# Fitting a nanobody to a Thiomicrorhabdus substrate-binding protein

How do you grip a surface made largely of loops, where acidic side chains and lysines sit among small nonpolar patches? Charges and exposed backbone need polar partners, while prolines and valines offer only modest room for packing. That is the problem on this substrate-binding domain-containing protein from Thiomicrorhabdus.

Target sequence: MVIVNPSVQAEDIDAQTLGRIYAMQIKNWNDGQPVRVFTFPSNSKVHHQFVISKMKIQPHQLERLWNRLIFTGTGRTPTVVKNVQEMLQKVKSTPGAIGYVTDSDVTSDVKVLVIGK

Starting nanobody: EVQLVESGGGLVQAGGSLRLSCAASGFTVSDHPLYWYRQAPGKEREWVAAIQRDGDTTYADSVKGRFTISRDNSKNTVYLQMNSLKPEDTAVYYCNVFRRLGRRRQKNYWGQGTQVTVSS

Predicted structure:
């Protein structure tokens, strides 16, 4: 489940747009609100499952992209959270935030973003 | 039926203050996140302020220190206190509530808006 702060006005995006958000290529939502990207550690199961199932790419492809951004000095990577409780807290309290959790972890304080295609 | 009715808008000189009200019906304001947005002519609607279920508040950078969101649970009403108003604050101001209705059922509800005009 992709989750966003309820201030995010989008209801759905396609998988390509999700990939561009996590690649740090999209800086603002359509209304100009800054995108704030949160992720679990790259070596976690939940991160791997998210990248494969929602972006439909391999986790190492995303890691190479982030490493390229760091190496070239042209961007920054998403903010890493330690656990589900921190993910939920950051998304609920950070306008413009995007993150992910499993279906069973979704709370009433966060908005689910539908990922198409 | 969920309804949100904004009031308190008007014409004010730069440096002045206004207090907007959002009267809610069909739900309890302390049970849901509520938001203020604004839309100037020809611009995208932008987020202004938020109050969470637990009472935490957040603000857009352009209004921090000047605007305060609050609620009065006994009146089922959310407020936006706007101080030190500037001409760039001129917009229609909208109240918004987010409600989760089920695991995959969710909805944002909007009021009709109230006009705020700040003259120099």
């Amino acid at each position: 489940m992709v989750i966003v702060n309820p201030s995010v006005q989008a209801e759905d995006i396609d998988a390509q747009t999700l990939g561009r958000i996590y690649a740090m290529q999209i800086k603002n939502w359509n209304d100009g609100q800054p995108v704030r990207v949160f992720t679990f550690p790259s070596n976690s199961k939940v991160h791997h499952q998210f990248v494969i199932s929602k972006m439909k790419i391999q986790p190492h492809q995303l890691e190479r992209l982030w490493n390229r951004l760091i190496f070239t000095g042209t961007g920054r990577t998403p903010t890493v959270v330690k656990n589900v409780q921190e993910m939920l807290q950051k998304v609920k309290s950070t306008p413009g935030a995007i993150g992910y959790v499993t279906d069973s972890d979704v709370t009433s304080d966060v908005k689910v973003l539908v990922i198409g295609k | 039926e969920v309804q949100l009715v904004e009031s308190g808008g008007g014409l004010v000189q730069a440096g002045g203050s206004l207090r907007l009200s959002c009267a809610a019906s069909g739900f309890t304001v302390s049970d849901h996140p509520l938001y203020w947005y604004r839309q100037a002519p020809g611009k995208e609607r932008e987020w202004v302020a938020a109050i969470q279920r637990d009472g935490d508040t957040t603000y857009a950078d352009s209004v921090k220190g000047r605007f305060t969101i609050s609620r009065d649970n006994s009146k089922n009403t959310v407020y936006l206190q706007m101080n030190s108003l500037k001409p760039e604050d001129t917009a229609v101001y909208y109240c918004n509530v987010f409600r989760r209705l089920g695991r995959r059922r969710q909805k944002n509800y909007w009021g009709q808006g109230t006009q705020v005009t700040v003259s120099s």

All structures and binding outcomes here come from computation, and none from experiment. Numbering runs sequentially along each chain, with no antibody scheme. Mutations are always in the nanobody, and each candidate is built on and compared with the best design so far.

## F98V, R100Y, N108I

These three CDR3 mutations are expected to reduce affinity sharply. In the starting design, F98 rests against target P6, V110 and K111, while R100 hydrogen-bonds to the backbone of target T107 and V110. N108 hardly reaches the surface. The candidate has no reliable pose, so its new contacts are unknown, and it is dropped.

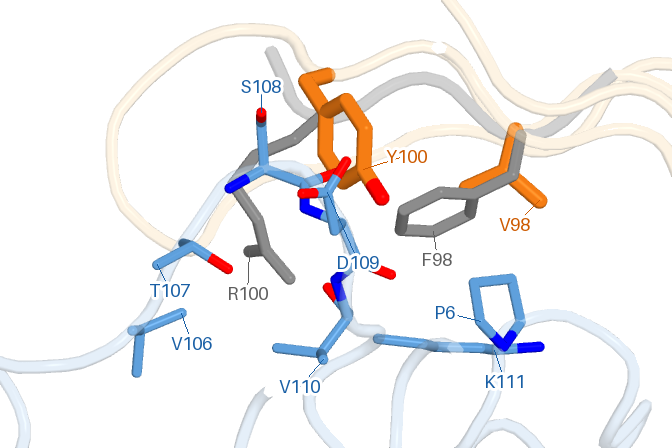
R100Y and F98V overlaid on the earlier pose near target P6, V110 and K111, with old side chains gray, new ones orange and target residues blue. Here and below, any dashes link polar atoms that lie close in one sampled model; only those that persist from model to model count as bonds in the text.

## P33G, Q52F

This pair is expected to reduce affinity. P33 in CDR1 has no lasting contact, and Q52 in CDR2 only grazes target K92. The model cannot place the candidate confidently, and those sparse contacts don't explain why.

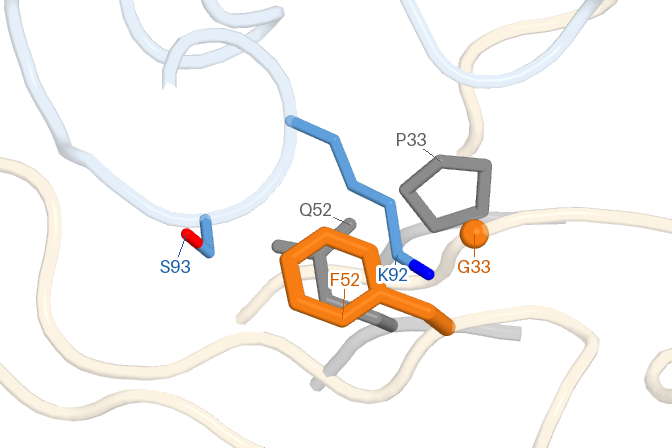
Q52F and P33G near target K92 and S93.

## Y35F, R100G

A large loss of affinity is predicted, with no dependable pose. Y35 in CDR1, which lies against target P6 and S7, loses only its hydroxyl. Glycine removes the whole R100 side chain, including its packing against target V106 and S108, plausibly the bigger cost.

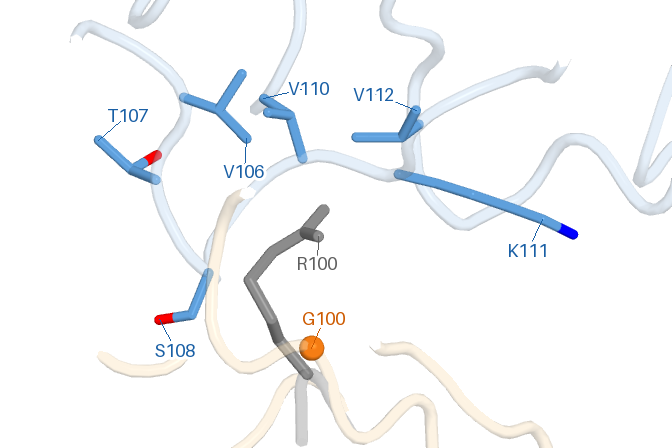
R100G near target V106, T107, S108 and V110.

## Q52D, R100L, R103K

Together these are expected to reduce affinity greatly. Q52 and R103 are marginal contacts, but leucine cannot supply R100's side-chain hydrogen bonds. That is a possible cause, though no trustworthy pose emerges to check it against.

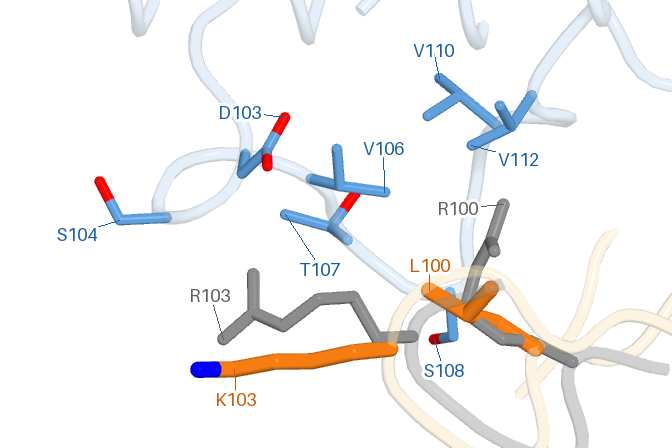
R100L and R103K near target D103, T107 and V110.

## L34F, T58Y

Predicted affinity falls with these two aromatic substitutions. L34 in CDR1 makes no regular contact, whereas T58 in CDR2 sits against target P95. Tyrosine may be too bulky there, or phenylalanine may disturb the nanobody itself; the uncertain pose settles neither.

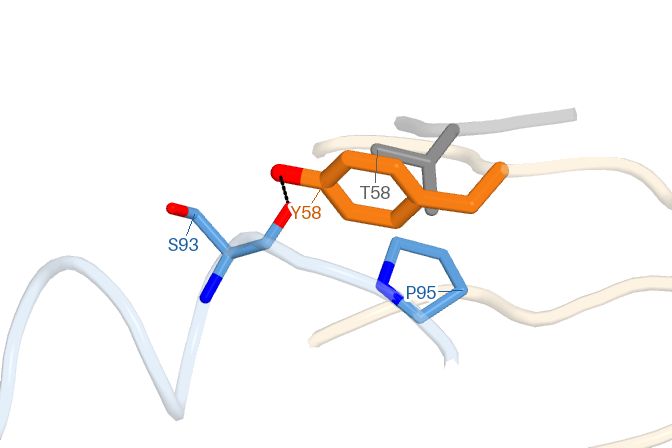
T58Y near target S93 and P95.

## R103P, R104L, Q106G

This CDR3 rewrite is expected to reduce affinity severely, and its placement is unresolved. It removes R104's salt bridge with target D103 and the side chain of Q106, which lies along target K111 and V112. Adding proline and glycine could also reshape the loop.

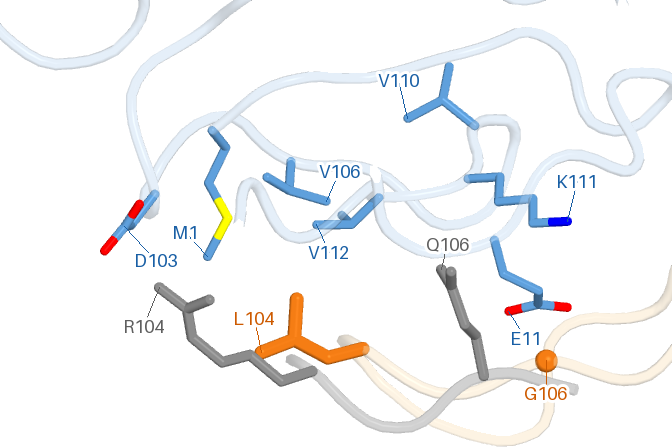
R104L and Q106G near target M1, D103, K111 and V112.

## R53K, Q106M

Affinity is expected to drop steeply, and the model finds no convincing pose. R53 in CDR2 forms a salt bridge with target D109; lysine keeps the charge but offers fewer hydrogen-bonding arrangements. Methionine approximates Q106's size but lacks its amide, a likely loss where that residue hydrogen-bonds to the backbone of target V112.

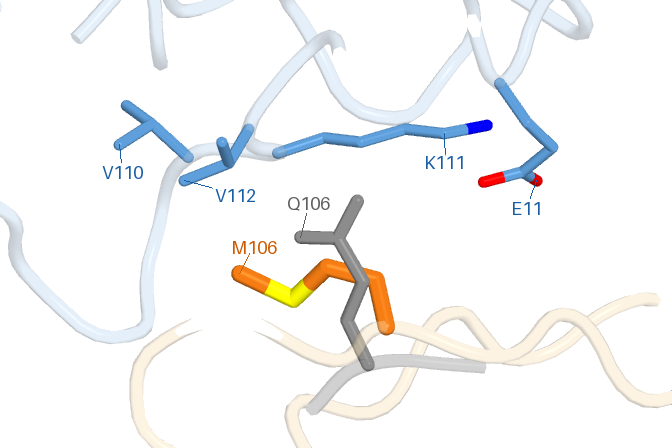
Q106M overlaid on the earlier pose near target V110, K111 and V112.

## R104N, N108E

The prediction is for much weaker binding, without a settled pose. Asparagine cannot preserve R104's salt bridge with target D103, and glutamate at 108 puts a negative charge near target E11. Either could contribute.

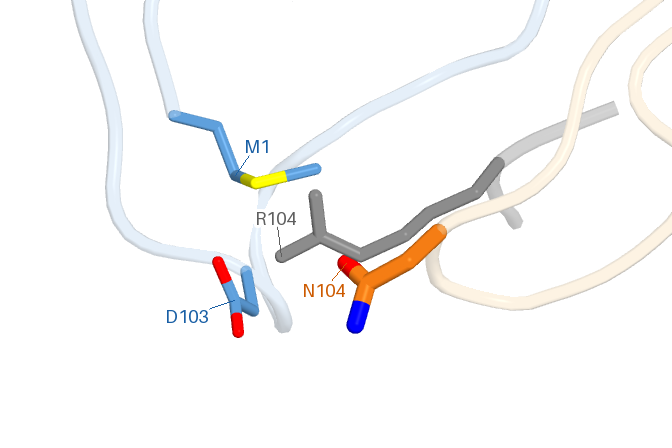
R104N near target M1 and D103.

## Y35E, R100E, R103K

These mutations are expected to reduce affinity heavily. Glutamates replace both the ring against target P6 and the arginine that bonds to the target's backbone. No pose is reliable, but extra negative charge seems a poor match for a site containing target D103 and D109.

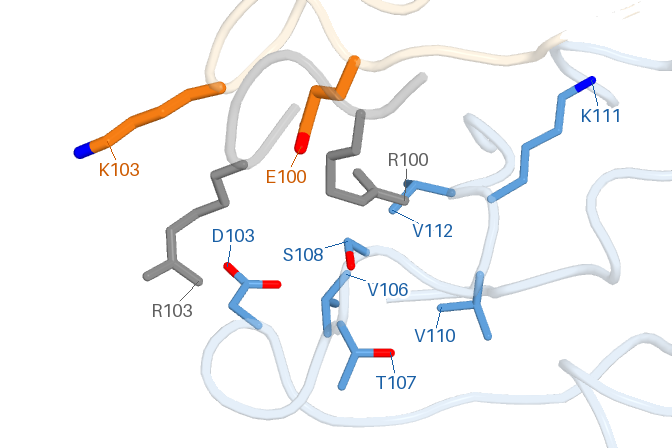
R100E and R103K overlaid on the earlier pose near target D103, T107 and V110.

## H32Y, Q52L, T58Y

Here the expected reduction in affinity is large. H32 in CDR1 and Q52 offer little direct contact, so suspicion falls on tyrosine beside target P95. With the pose undetermined and T58Y never tested alone, it remains a suspicion.

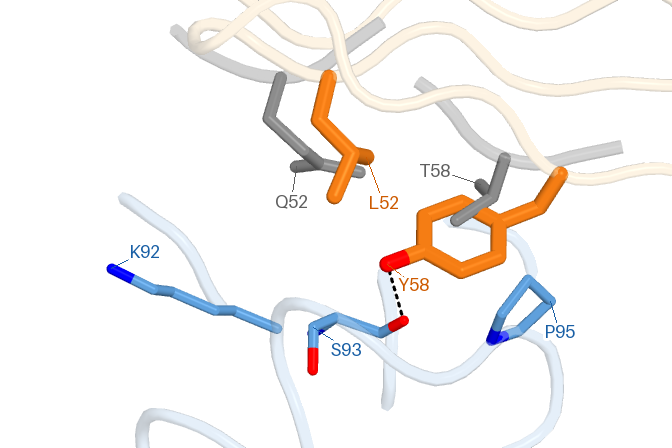
T58Y and Q52L near target K92, S93 and P95.

## Q52I, Q106F

This pair is expected to reduce affinity substantially and yields no credible pose. Phenylalanine, like glycine and methionine before it, lacks Q106's amide, which suggests that the target's backbone around V112 favors a polar partner. The starting design remains the best so far.

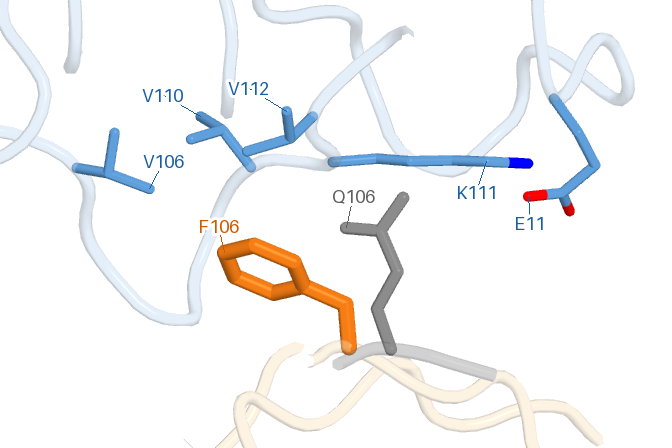
Q106F near target V110, K111 and V112.

## H32N, P33G

These CDR1 mutations are expected to enhance affinity. Neither position holds a steady contact before or after, yet N108 gains a hydrogen bond to target E11. The effect is presumably indirect, perhaps through a freer CDR1. P33G fared poorly alongside Q52F, so context seems to matter. Both mutations are carried forward.

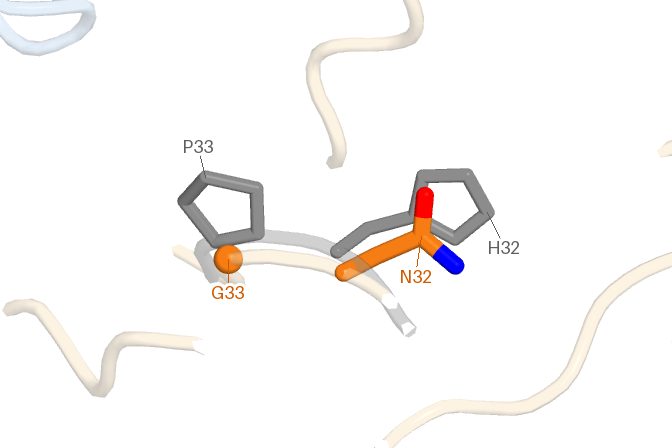
P33G and H32N, with no target residue close enough to draw.

## Q52F, T58L, R104P

An affinity gain is predicted for this trio. Q52, which by now hydrogen-bonds to the backbone of target K92, becomes a ring lying against target K92 and D109. L58 covers target S93 as well as P95. P104 gives up the salt bridge with target D103 and makes only glancing contact.

The nanobody also shifts. Its framework loses contacts with target Q9 and D31, while G33 and Y35 gain hydrogen bonds to target S108, and W47 meets target P6. Better CDR2 packing and the new seating may outweigh the losses, though no single mutation can take the credit. All three are kept.

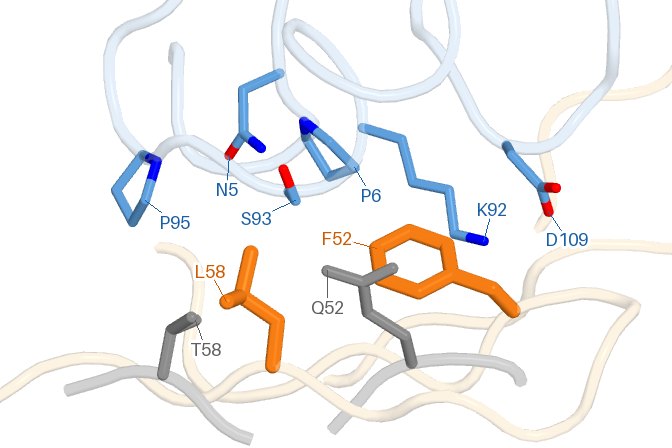
T58L and Q52F near target K92, S93, P95 and D109.

## R100Y, N108Q

These mutations are expected to enhance affinity. In the shifted pose, R100 forms a salt bridge with target D103; tyrosine trades that for packing against target M1, D103 and V106. Q108 keeps the hydrogen bond to target E11. Nearby, Q106 loses a bond to the backbone of target T107, while R105 gains a salt bridge with target D12.

R100Y was also in the first candidate, with different companions and a different parent. Its ring may suit the surroundings that position 100 now has. This becomes the best design so far.

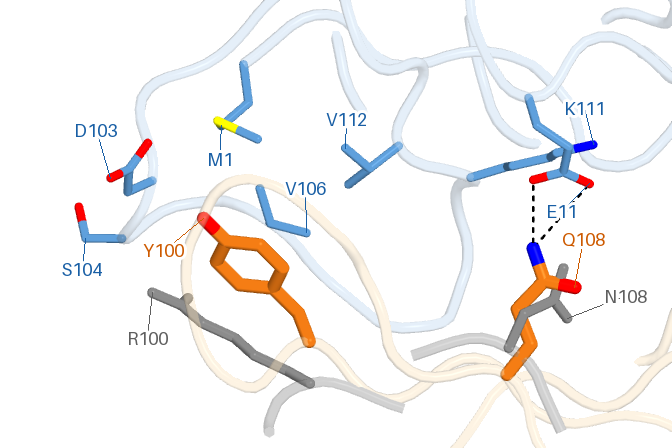
R100Y and N108Q near target M1, E11, D103 and V106.

## G33P, Y35E, Y100H

A steep fall in affinity is expected, and the pose becomes uncertain. Proline lacks the backbone NH that G33 may use to bond with target S108. Glutamate replaces Y35, which covers target P6 and bonds to the backbone of target S108 and D109. Histidine shrinks the ring at 100, so several contacts are at risk together.

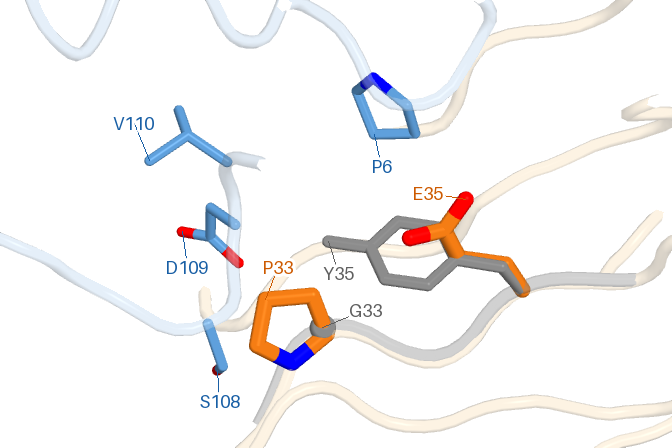
Y35E and G33P overlaid on the earlier pose near target P6, S108 and D109.

## Y100H, Q108R

This candidate is expected to reduce affinity. Of Y100's three packing partners, histidine retains only target V106. R108 forms a salt bridge with target E11 but sits close to the like charge of target K111, and R105 loses target D12 and V114. The new salt bridge apparently cannot offset these costs, so neither mutation is kept.

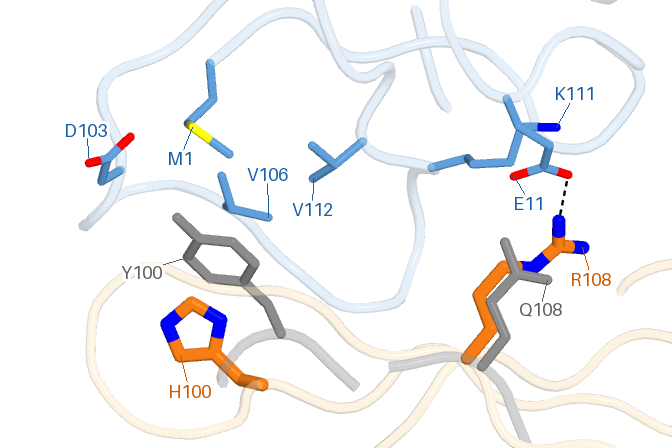
Y100H and Q108R near target M1, E11, V106 and K111.

## F98W, R105K

Despite their conservative look, these swaps are expected to reduce affinity greatly. Tryptophan still lies against target K111, but lysine loses R105's contacts with target D12 and V114. Y100 also lets go of target M1 and D103, and Y35 loses its bond to target D109. The larger ring, the shorter basic side chain or both may unsettle CDR3.

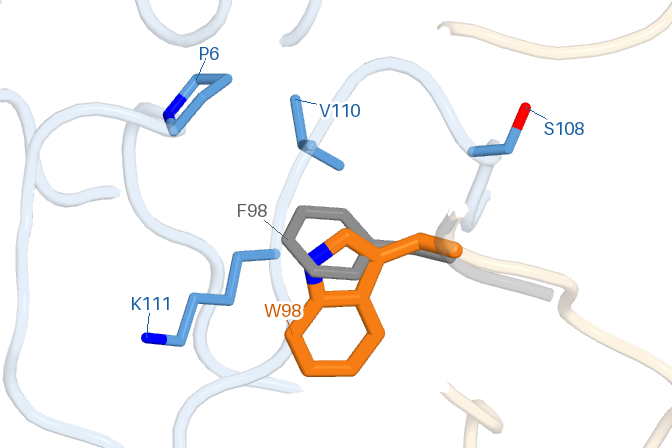
F98W near target P6, V110 and K111.

## What the predictions favor

The best design overall carries H32N, P33G, Q52F, T58L, R100Y, R104P and N108Q. It has a confidently modelled interface and is expected to bind much more strongly than the starting nanobody.

Final sequence: EVQLVESGGGLVQAGGSLRLSCAASGFTVSDNGLYWYRQAPGKEREWVAAIFRDGDTLYADSVKGRFTISRDNSKNTVYLQMNSLKPEDTAVYYCNVFRYLGRPRQKQYWGQGTQVTVSS

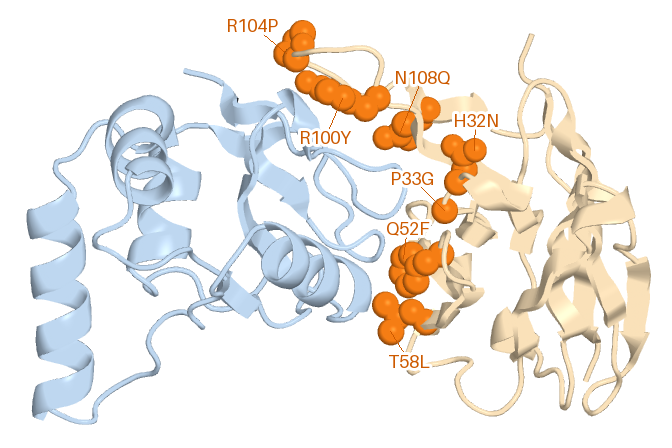
The final complex, with the target pale blue, the nanobody pale orange and the mutated side chains as orange spheres.

The predictions favor packing at several separate spots: F52 against target K92, L58 against target P95, F98 against target K111, and Y100 across target M1 and V106. Y35 and W47 cover target P6.

Polar contacts tie these together. G33, Y35 and Q106 bond along the target stretch from S108 to V112, and neutral Q108 bonds to target E11. R53, R103 and R105 pair with target D109, D103 and D12 respectively, while D54 pairs with target K92.

The models disfavor candidates with glutamate at 35, 100 or 108, tyrosine at 58, histidine at 100, arginine at 108, lysine at 53 or 105, or no amide at 106. Every mutation was tested alongside others, so these preferences are inferences, and they may hold only for the pose in which they arose.